# Designing a minibinder for a DUF5666 domain

The target is a DUF5666 domain-containing protein from Pseudomonadota.

Target sequence: MSNRLTMGVALAMVVGLALHTSAGFGQNVIEGTVAGTKLTRCTFKPGGCEGTLILETQGEGKIARITINVPLGTPIKKGDEDVYLPTLNGKAVSIVHITERGEKIAKSIEVRTVKP

Starting binder: MIRQILRILDQIEGLIDELAEAVREIERRGVAPPEEVEEDREEAREIRRNFRKIKRQALEDIREGRALESWFTVLQFIREEAREFLRELRRALQ

Predicted structure:
Amino acid sequence: MSNRLTMGVALAMVVGLALHTSAGFGQNVIEGTVAGTKLTRCTFKPGGCEGTLILETQGEGKIARITINVPLGTPIKKGDEDVYLPTLNGKAVSIVHITERGEKIAKSIEVRTVKP
Amino acid sequence: MIRQILRILDQIEGLIDELAEAVREIERRGVAPPEEVEEDREEAREIRRNFRKIKRQALEDIREGRALESWFTVLQFIREEAREFLRELRRALQ
């Protein structure tokens, strides 16, 4: 037990640095404005709503709408605050996601500061 | 729909109060091991803390007329979760 605490600290530092420098294999970061959300289940816990969101992205002169699945437990942050999926409607966000079986699945969502 | 959202918020607060009462009664009657009582007590406390965050975020949005249907849906799910936990606690008191 005591060795796990020491190893845990060292591993966390190494893993943190690796994740810090890379989105990881199979992970992508996408930014856009949330055009809509659809809820399938909610709980009291943070990351407590699951569903989908529709993200509007600004490509090179083109607007695309993509659907991203948001599983229960997905961290959704506004600064240091955990927020619920409906608060994202109309907000600019940054989403880390993976593709699994042709579907985009959120791993984290952050409300970003929109530059004027 | 704002009145319906406010009413369901009040209903959930009442359910959360009933959760706390049920945990106290389980402890008083001694019908569950202390570790189970502690787990239930902490879960009820976490539910109250998280509901305060939910309520704040919902009120902020509905004040501006945003996401009314989505928030109503969230609160319906939350109310049912609270009801289910209360039923579980009350079964322990039978």
């Amino acid at each position: 037990m005591s060795n796990r605490l020491t190893m845990g600290v060292a591993l966390a530092m190494v893993v943190g640095l690796a994740l810090h420098t890379s989105a990881g294999f199979g992970q992508n970061v996408i930014e856009g404005t949330v055009a809509g959300t659809k809820l399938t289940r909610c709980t009291f816990k943070p990351g407590g709503c699951e569903g989908t969101l529709i993200l509007e992205t600004q490509g090179e002169g083109k607007i695309a709408r993509i659907t991203i699945n948001v599983p229960l437990g997905t961290p959704i942050k506004k600064g240091d605050e955990d927020v619920y999926l409906p608060t994202l409607n109309g907000k600019a966000v940054s989403i880390v996601h993976i593709t699994e079986r042709g579907e985009k699945i959120a791993k984290s969502i952050e409300v970003r500061t929109v530059k004027p | 729909m704002i009145r319906q959202i406010l009413r369901i918020l009040d209903q959930i607060e009442g359910l959360i109060d009933e959760l706390a009462e049920a945990v106290r009664e389980i402890e008083r009657r001694g019908v569950a091991p202390p570790e189970e009582v502690e787990e239930d007590r902490e879960e009820a406390r976490e539910i109250r803390r998280n509901f305060r965050k939910i309520k704040r975020q919902a009120l902020e949005d509905i004040r501006e007329g945003r996401a009314l249907e989505s928030w109503f849906t969230v609160l319906q799910f939350i109310r049912e979760e609270a009801r289910e936990f209360l039923r579980e606690l009350r079964r322990a008191l039978q």

Every structure here, and every verdict on binding, is computed rather than measured.

## 1. I47A

The binder's I47, in helix 2, rests against F44, a phenylalanine in a target loop. Shortening it to alanine puts the variant below the starting design in predicted binding. A47 still touches F44, but a methyl group probably covers the ring less well. The starting design remains the running best.

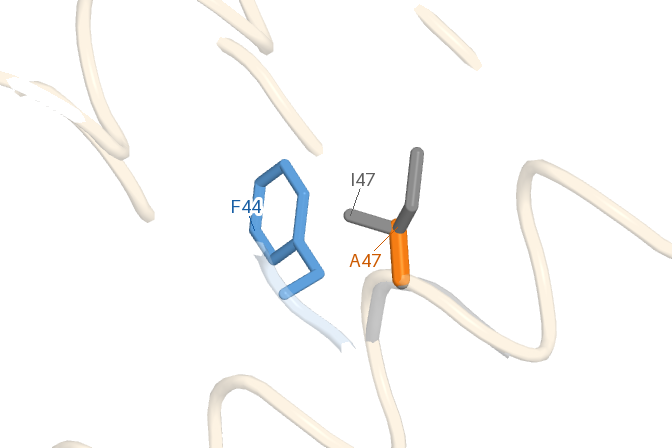
I47A beside target F44, with the old side chain gray, the new one orange and the target blue. Here and below, any dashes link polar atoms that lie close in one sampled model; the discussion ignores those that don't recur across predictions.

## 2. I78L

I78, in the binder's helix 3, touches target T43 and F44. With leucine here, binding is expected to increase. L78 keeps both contacts and adds target C42, although binder W71 loses touch with target Y84. Leucine branches farther from the backbone, which may suit this surface better. I78L is carried forward.

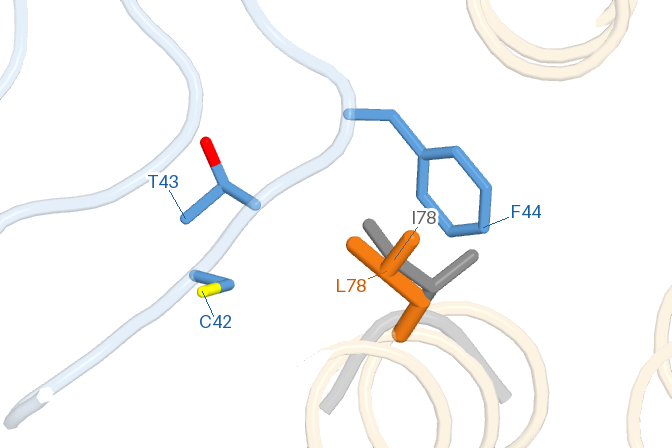
I78L with target C42, T43 and F44.

## 3. E46D and I54K

Both mutations are in helix 2, where E46 has no steady target contact and I54 lies against target F44 and Y84. The binder's modelled hold is about unchanged. D46 stays out of contact, while K54 keeps Y84 and trades F44 for a hydrogen bond to the backbone of target D82. That gain and loss may cancel. Neither mutation is kept.

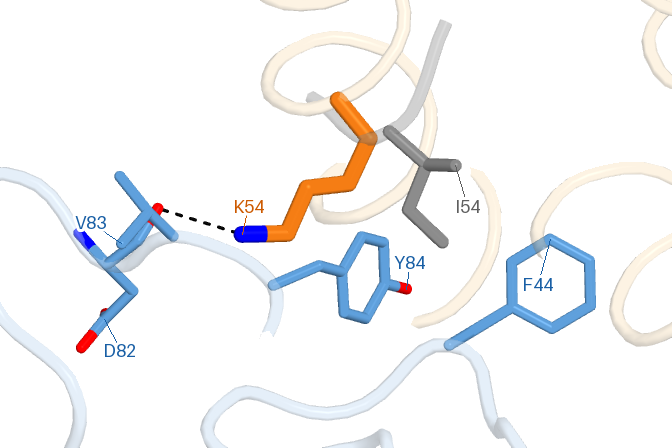
I54K with target F44, D82, V83 and Y84.

## 4. N50D and V74M

In helix 2, N50 touches target F44 and hydrogen bonds to its backbone. In helix 3, V74 meets target C49 and P86. The variant is predicted to bind far better.

D50 loses the hydrogen bond but still touches F44. M74 adds target C42 and Y84 to valine's contacts, suggesting that its long, flexible side chain fills space valine leaves open. Elsewhere, binder A67 meets target N89, and binder S70 hydrogen bonds to target T37. Both mutations join the running best, though this variant alone cannot divide the credit.

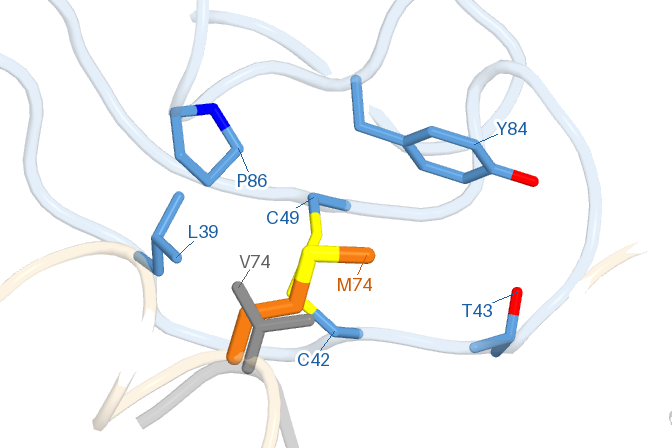
V74M with target L39, C42, T43, C49, Y84 and P86.

## 5. F77Y

F77, in helix 3, lies across the target strand at T40, R41 and C42. Following F77Y, the binder should hold about as tightly as the running best. Tyrosine preserves those contacts and hydrogen bonds to the T40 backbone, perhaps only replacing bonds to water. F77 stays.

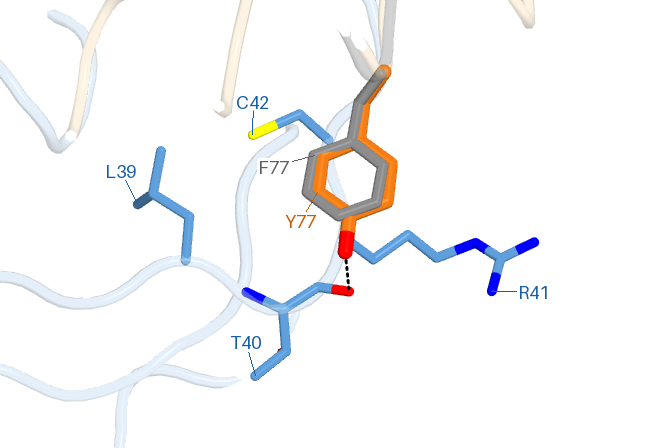
F77Y with target L39, T40, R41 and C42.

## 6. D50N

This mutation returns the binder's D50, which touches target F44, to asparagine. The prediction places it level with the running best. The hydrogen bond to the F44 backbone returns without clear benefit. Since undoing N50D costs nothing evident, V74M probably supplied the large gain in variant 4. D50 is retained.

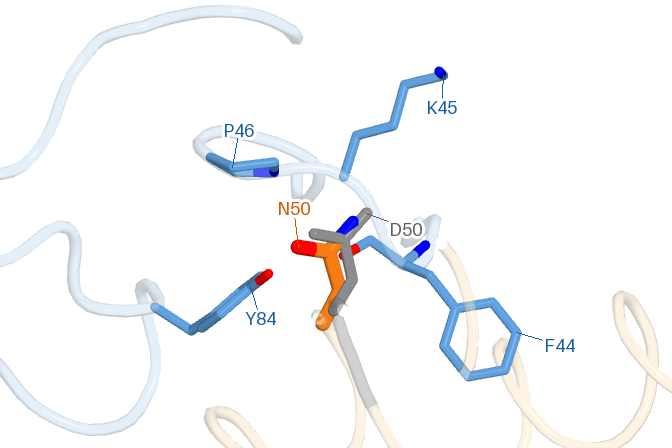
D50N with target F44, K45, P46 and Y84.

## 7. A82R

The binder's A82 sits in helix 3 against target F44. With arginine in its place, binding is expected to decrease. R82 still touches F44, and binder D61 gains a hydrogen bond to target T87 and a salt bridge to target K91. However, binder E81 stops packing against F44, and binder Q57 against T87. A long, charged side chain may unsettle the fit around the ring. A82 stays.

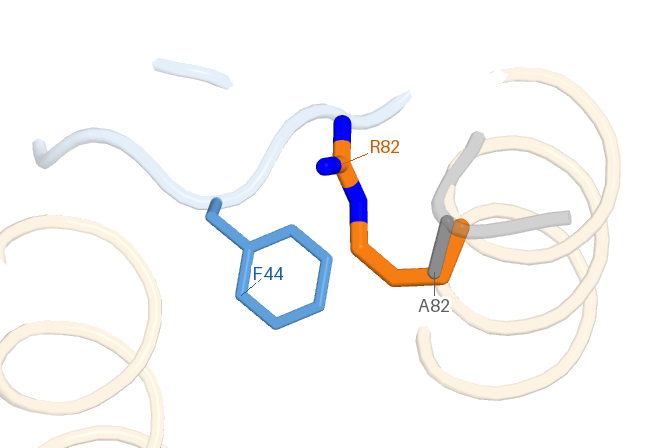
A82R beside target F44.

## 8. A82S

Serine adds a hydroxyl to the same alanine beside target F44. The predicted grip is essentially unchanged. S82 only grazes the ring, so close contact from this position seems dispensable. The mutation is not adopted.

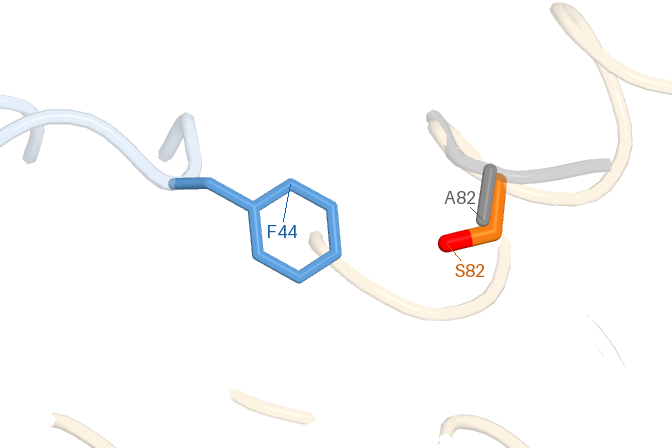
A82S beside target F44.

## 9. D50E and L78V

Binder D50 touches target F44, while binder L78 covers C42, T43 and F44. This variant probably binds about as well as the running best. The longer E50 also reaches target K45 and P46 and hydrogen bonds to Y84. V78 keeps leucine's partners, and binder F77 picks up target L39. Both mutations could be neutral, or one could offset the other. Neither is kept.

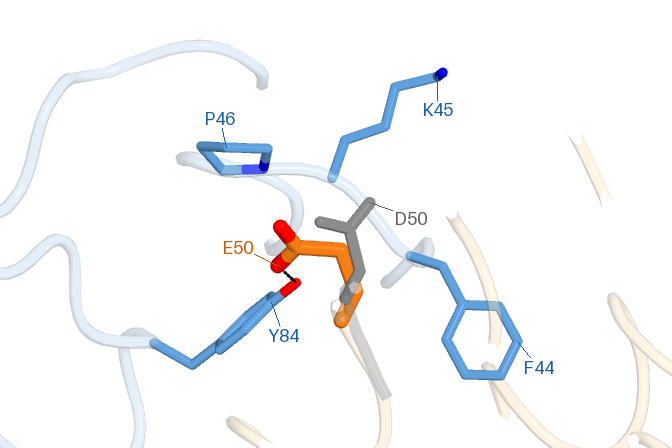
D50E with target F44, K45, P46 and Y84.

## 10. S70L

S70, in helix 3, hydrogen bonds to target T37 and touches P86. After the switch to leucine, the binder is predicted to hold about as tightly as before. L70 contacts target T37, L39, P86 and N89, and binder F77 gains L39. The hydrogen bond disappears, as does the contact between binder A67 and N89, which may cancel the added packing. S70 remains.

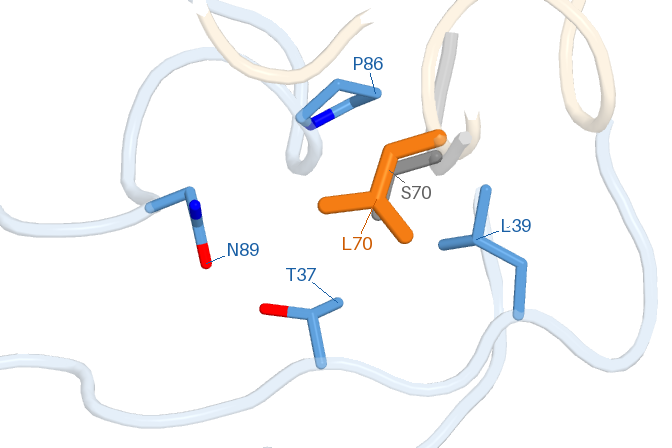
S70L with target T37, L39, P86 and N89.

## 11. I54H

Binder I54 touches the rings of target F44 and Y84. Histidine here puts predicted binding far below the running best. Yet H54 keeps both partners and hydrogen bonds to the F44 backbone, while binder K53 and Q57 gain packing against Y84 and binder D61 bonds to target T87.

The contacts do not explain the drop. Flexible lysine was tolerated here alongside E46D, so the trouble may be fitting a rigid polar ring into this space. I54 stays.

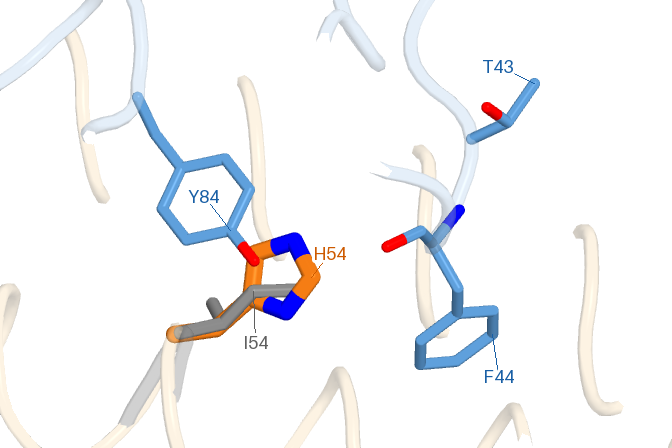
I54H with target T43, F44 and Y84.

## 12. A82L

Leucine brings a larger nonpolar side chain to binder position 82, where alanine touches target F44. Binding is expected to stay level. L82 maintains that contact, and binder F77 gains target L39. Size alone therefore seems unlikely to explain arginine's penalty. The running best keeps alanine.

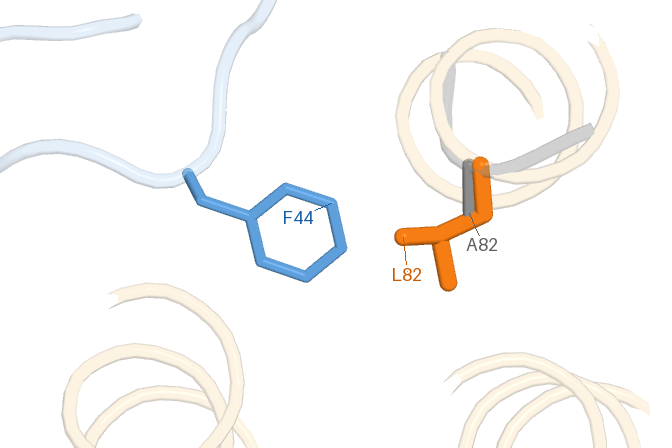
A82L beside target F44.

## 13. I16L

I16, in the binder's helix 1, only brushes target F44. With leucine, the computed hold is much the same. L16 makes no steady target contact, so there is apparently little to gain or lose from this swap. I16 stays.

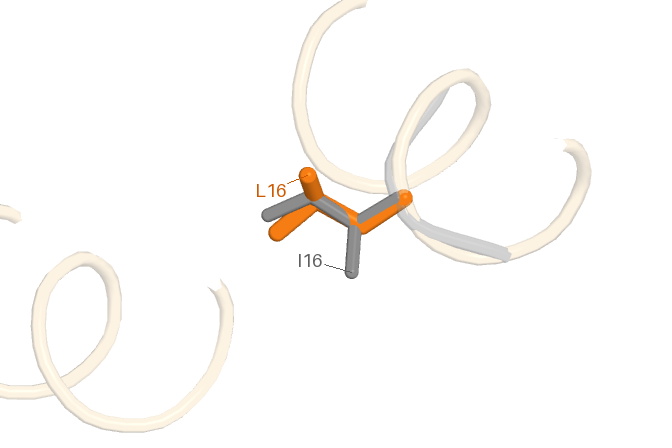
I16L, with no target residue close enough to be drawn.

## 14. A82H

Histidine now replaces binder A82 next to target F44. The variant is predicted to bind far worse. H82 touches F44, but binder I12 and F51 both lose contact with it. The rigid imidazole may keep the phenylalanine from settling among those nonpolar residues, where a more adaptable leucine does not. The mutation is dropped.

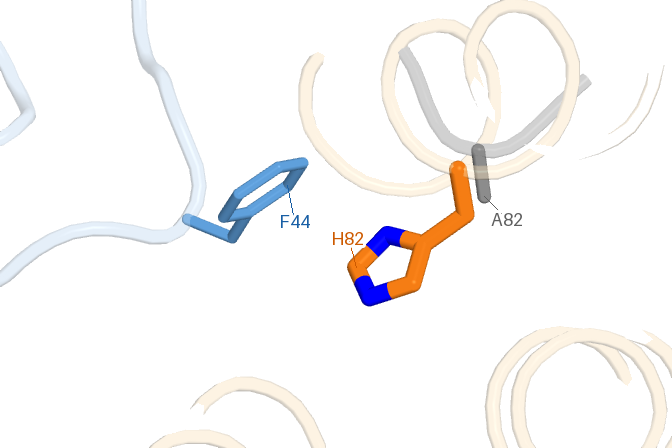
A82H beside target F44.

## 15. I16F and L78R

Binder I16 is at the fringe of target F44, while binder L78 lies against C42, T43 and F44. Following both mutations, binding is expected to be much weaker. F16 has no steady target contact. R78 hydrogen bonds to the T43 backbone and touches F44, but gives up C42.

Binder I12, F51 and I54 all lose F44, and new contacts from binder D50 and Q57 to target Y84 apparently cannot compensate. A charge in this nonpolar pocket is a plausible cause, though F16 could also distort it. Neither mutation is kept.

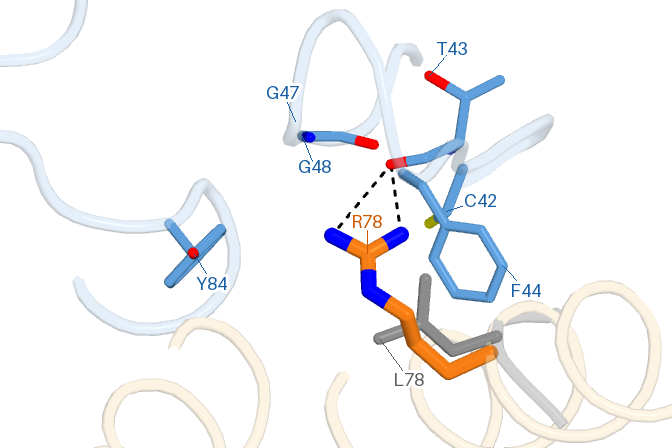
L78R with target C42, T43, F44, G47, G48 and Y84.

## 16. I47V

Valine trims one carbon from binder I47, beside target F44. The prediction ranks this variant alongside the running best. V47 still touches the ring and, unlike alanine in the starting design, seems to retain enough bulk. I47 stays.

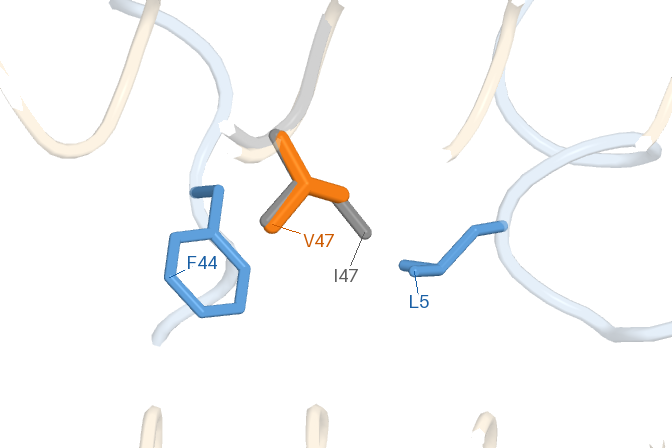
I47V with target L5 and F44.

## 17. L78F and E81L

In the binder's helix 3, L78 and E81 both touch target T43 and F44, and L78 also reaches C42. With both mutations, binding is expected to fall sharply. L81 keeps glutamate's partners, but F78 touches only F44, and binder I12, F51 and I54 lose that ring.

Binder D50 gains a salt bridge to target K45 and binder M74 reaches target L39, seemingly to little effect. F78 may crowd the pocket, but its effect cannot be separated from L81's. Both mutations are discarded.

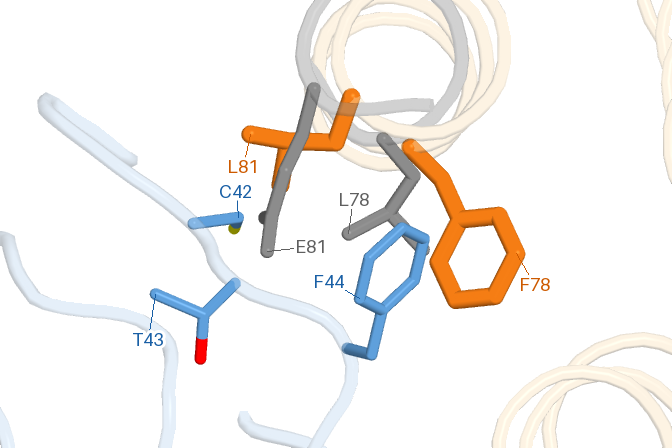
L78F and E81L with target C42, T43 and F44.

## What this target wants

The overall best is variant 4, carrying N50D, V74M and I78L. It has a confidently modelled interface and is predicted to bind far better than the starting design.

Final binder: MIRQILRILDQIEGLIDELAEAVREIERRGVAPPEEVEEDREEAREIRRDFRKIKRQALEDIREGRALESWFTMLQFLREEAREFLRELRRALQ

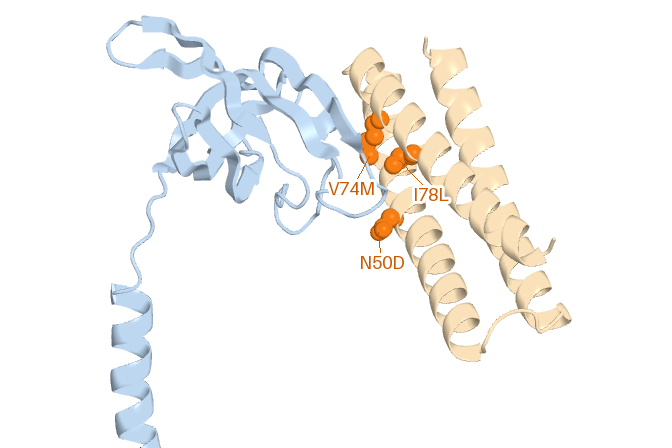
The final complex, with the target pale blue, the binder pale orange and the mutated side chains as orange spheres.

The predictions favor a largely nonpolar pocket around target F44, built from binder I12, I47, F51, I54 and L78 and bordered by D50, E81 and A82. Position 47 prefers isoleucine or valine to alanine, and 78 prefers leucine to isoleucine. Position 82 accepts alanine, serine or leucine, while 50 takes aspartate or asparagine.

Beside this pocket, the models favor methionine at binder position 74, spanning target C42, C49, Y84 and P86. Phenylalanine or tyrosine at 77 covers the neighboring target strand. Binder Q57 bonds to the target backbone at D82 and Y84, and binder W71 covers P86 and T87, though neither was varied.

The predictions argue against histidine at binder positions 54 and 82, arginine at 82 and, less certainly, arginine or phenylalanine at 78. Three of the four steepest predicted losses separate binder I12 and F51 from target F44. Extra hydrogen bonds and salt bridges bring no clear gain in these models, so preserving the fit around that ring comes first.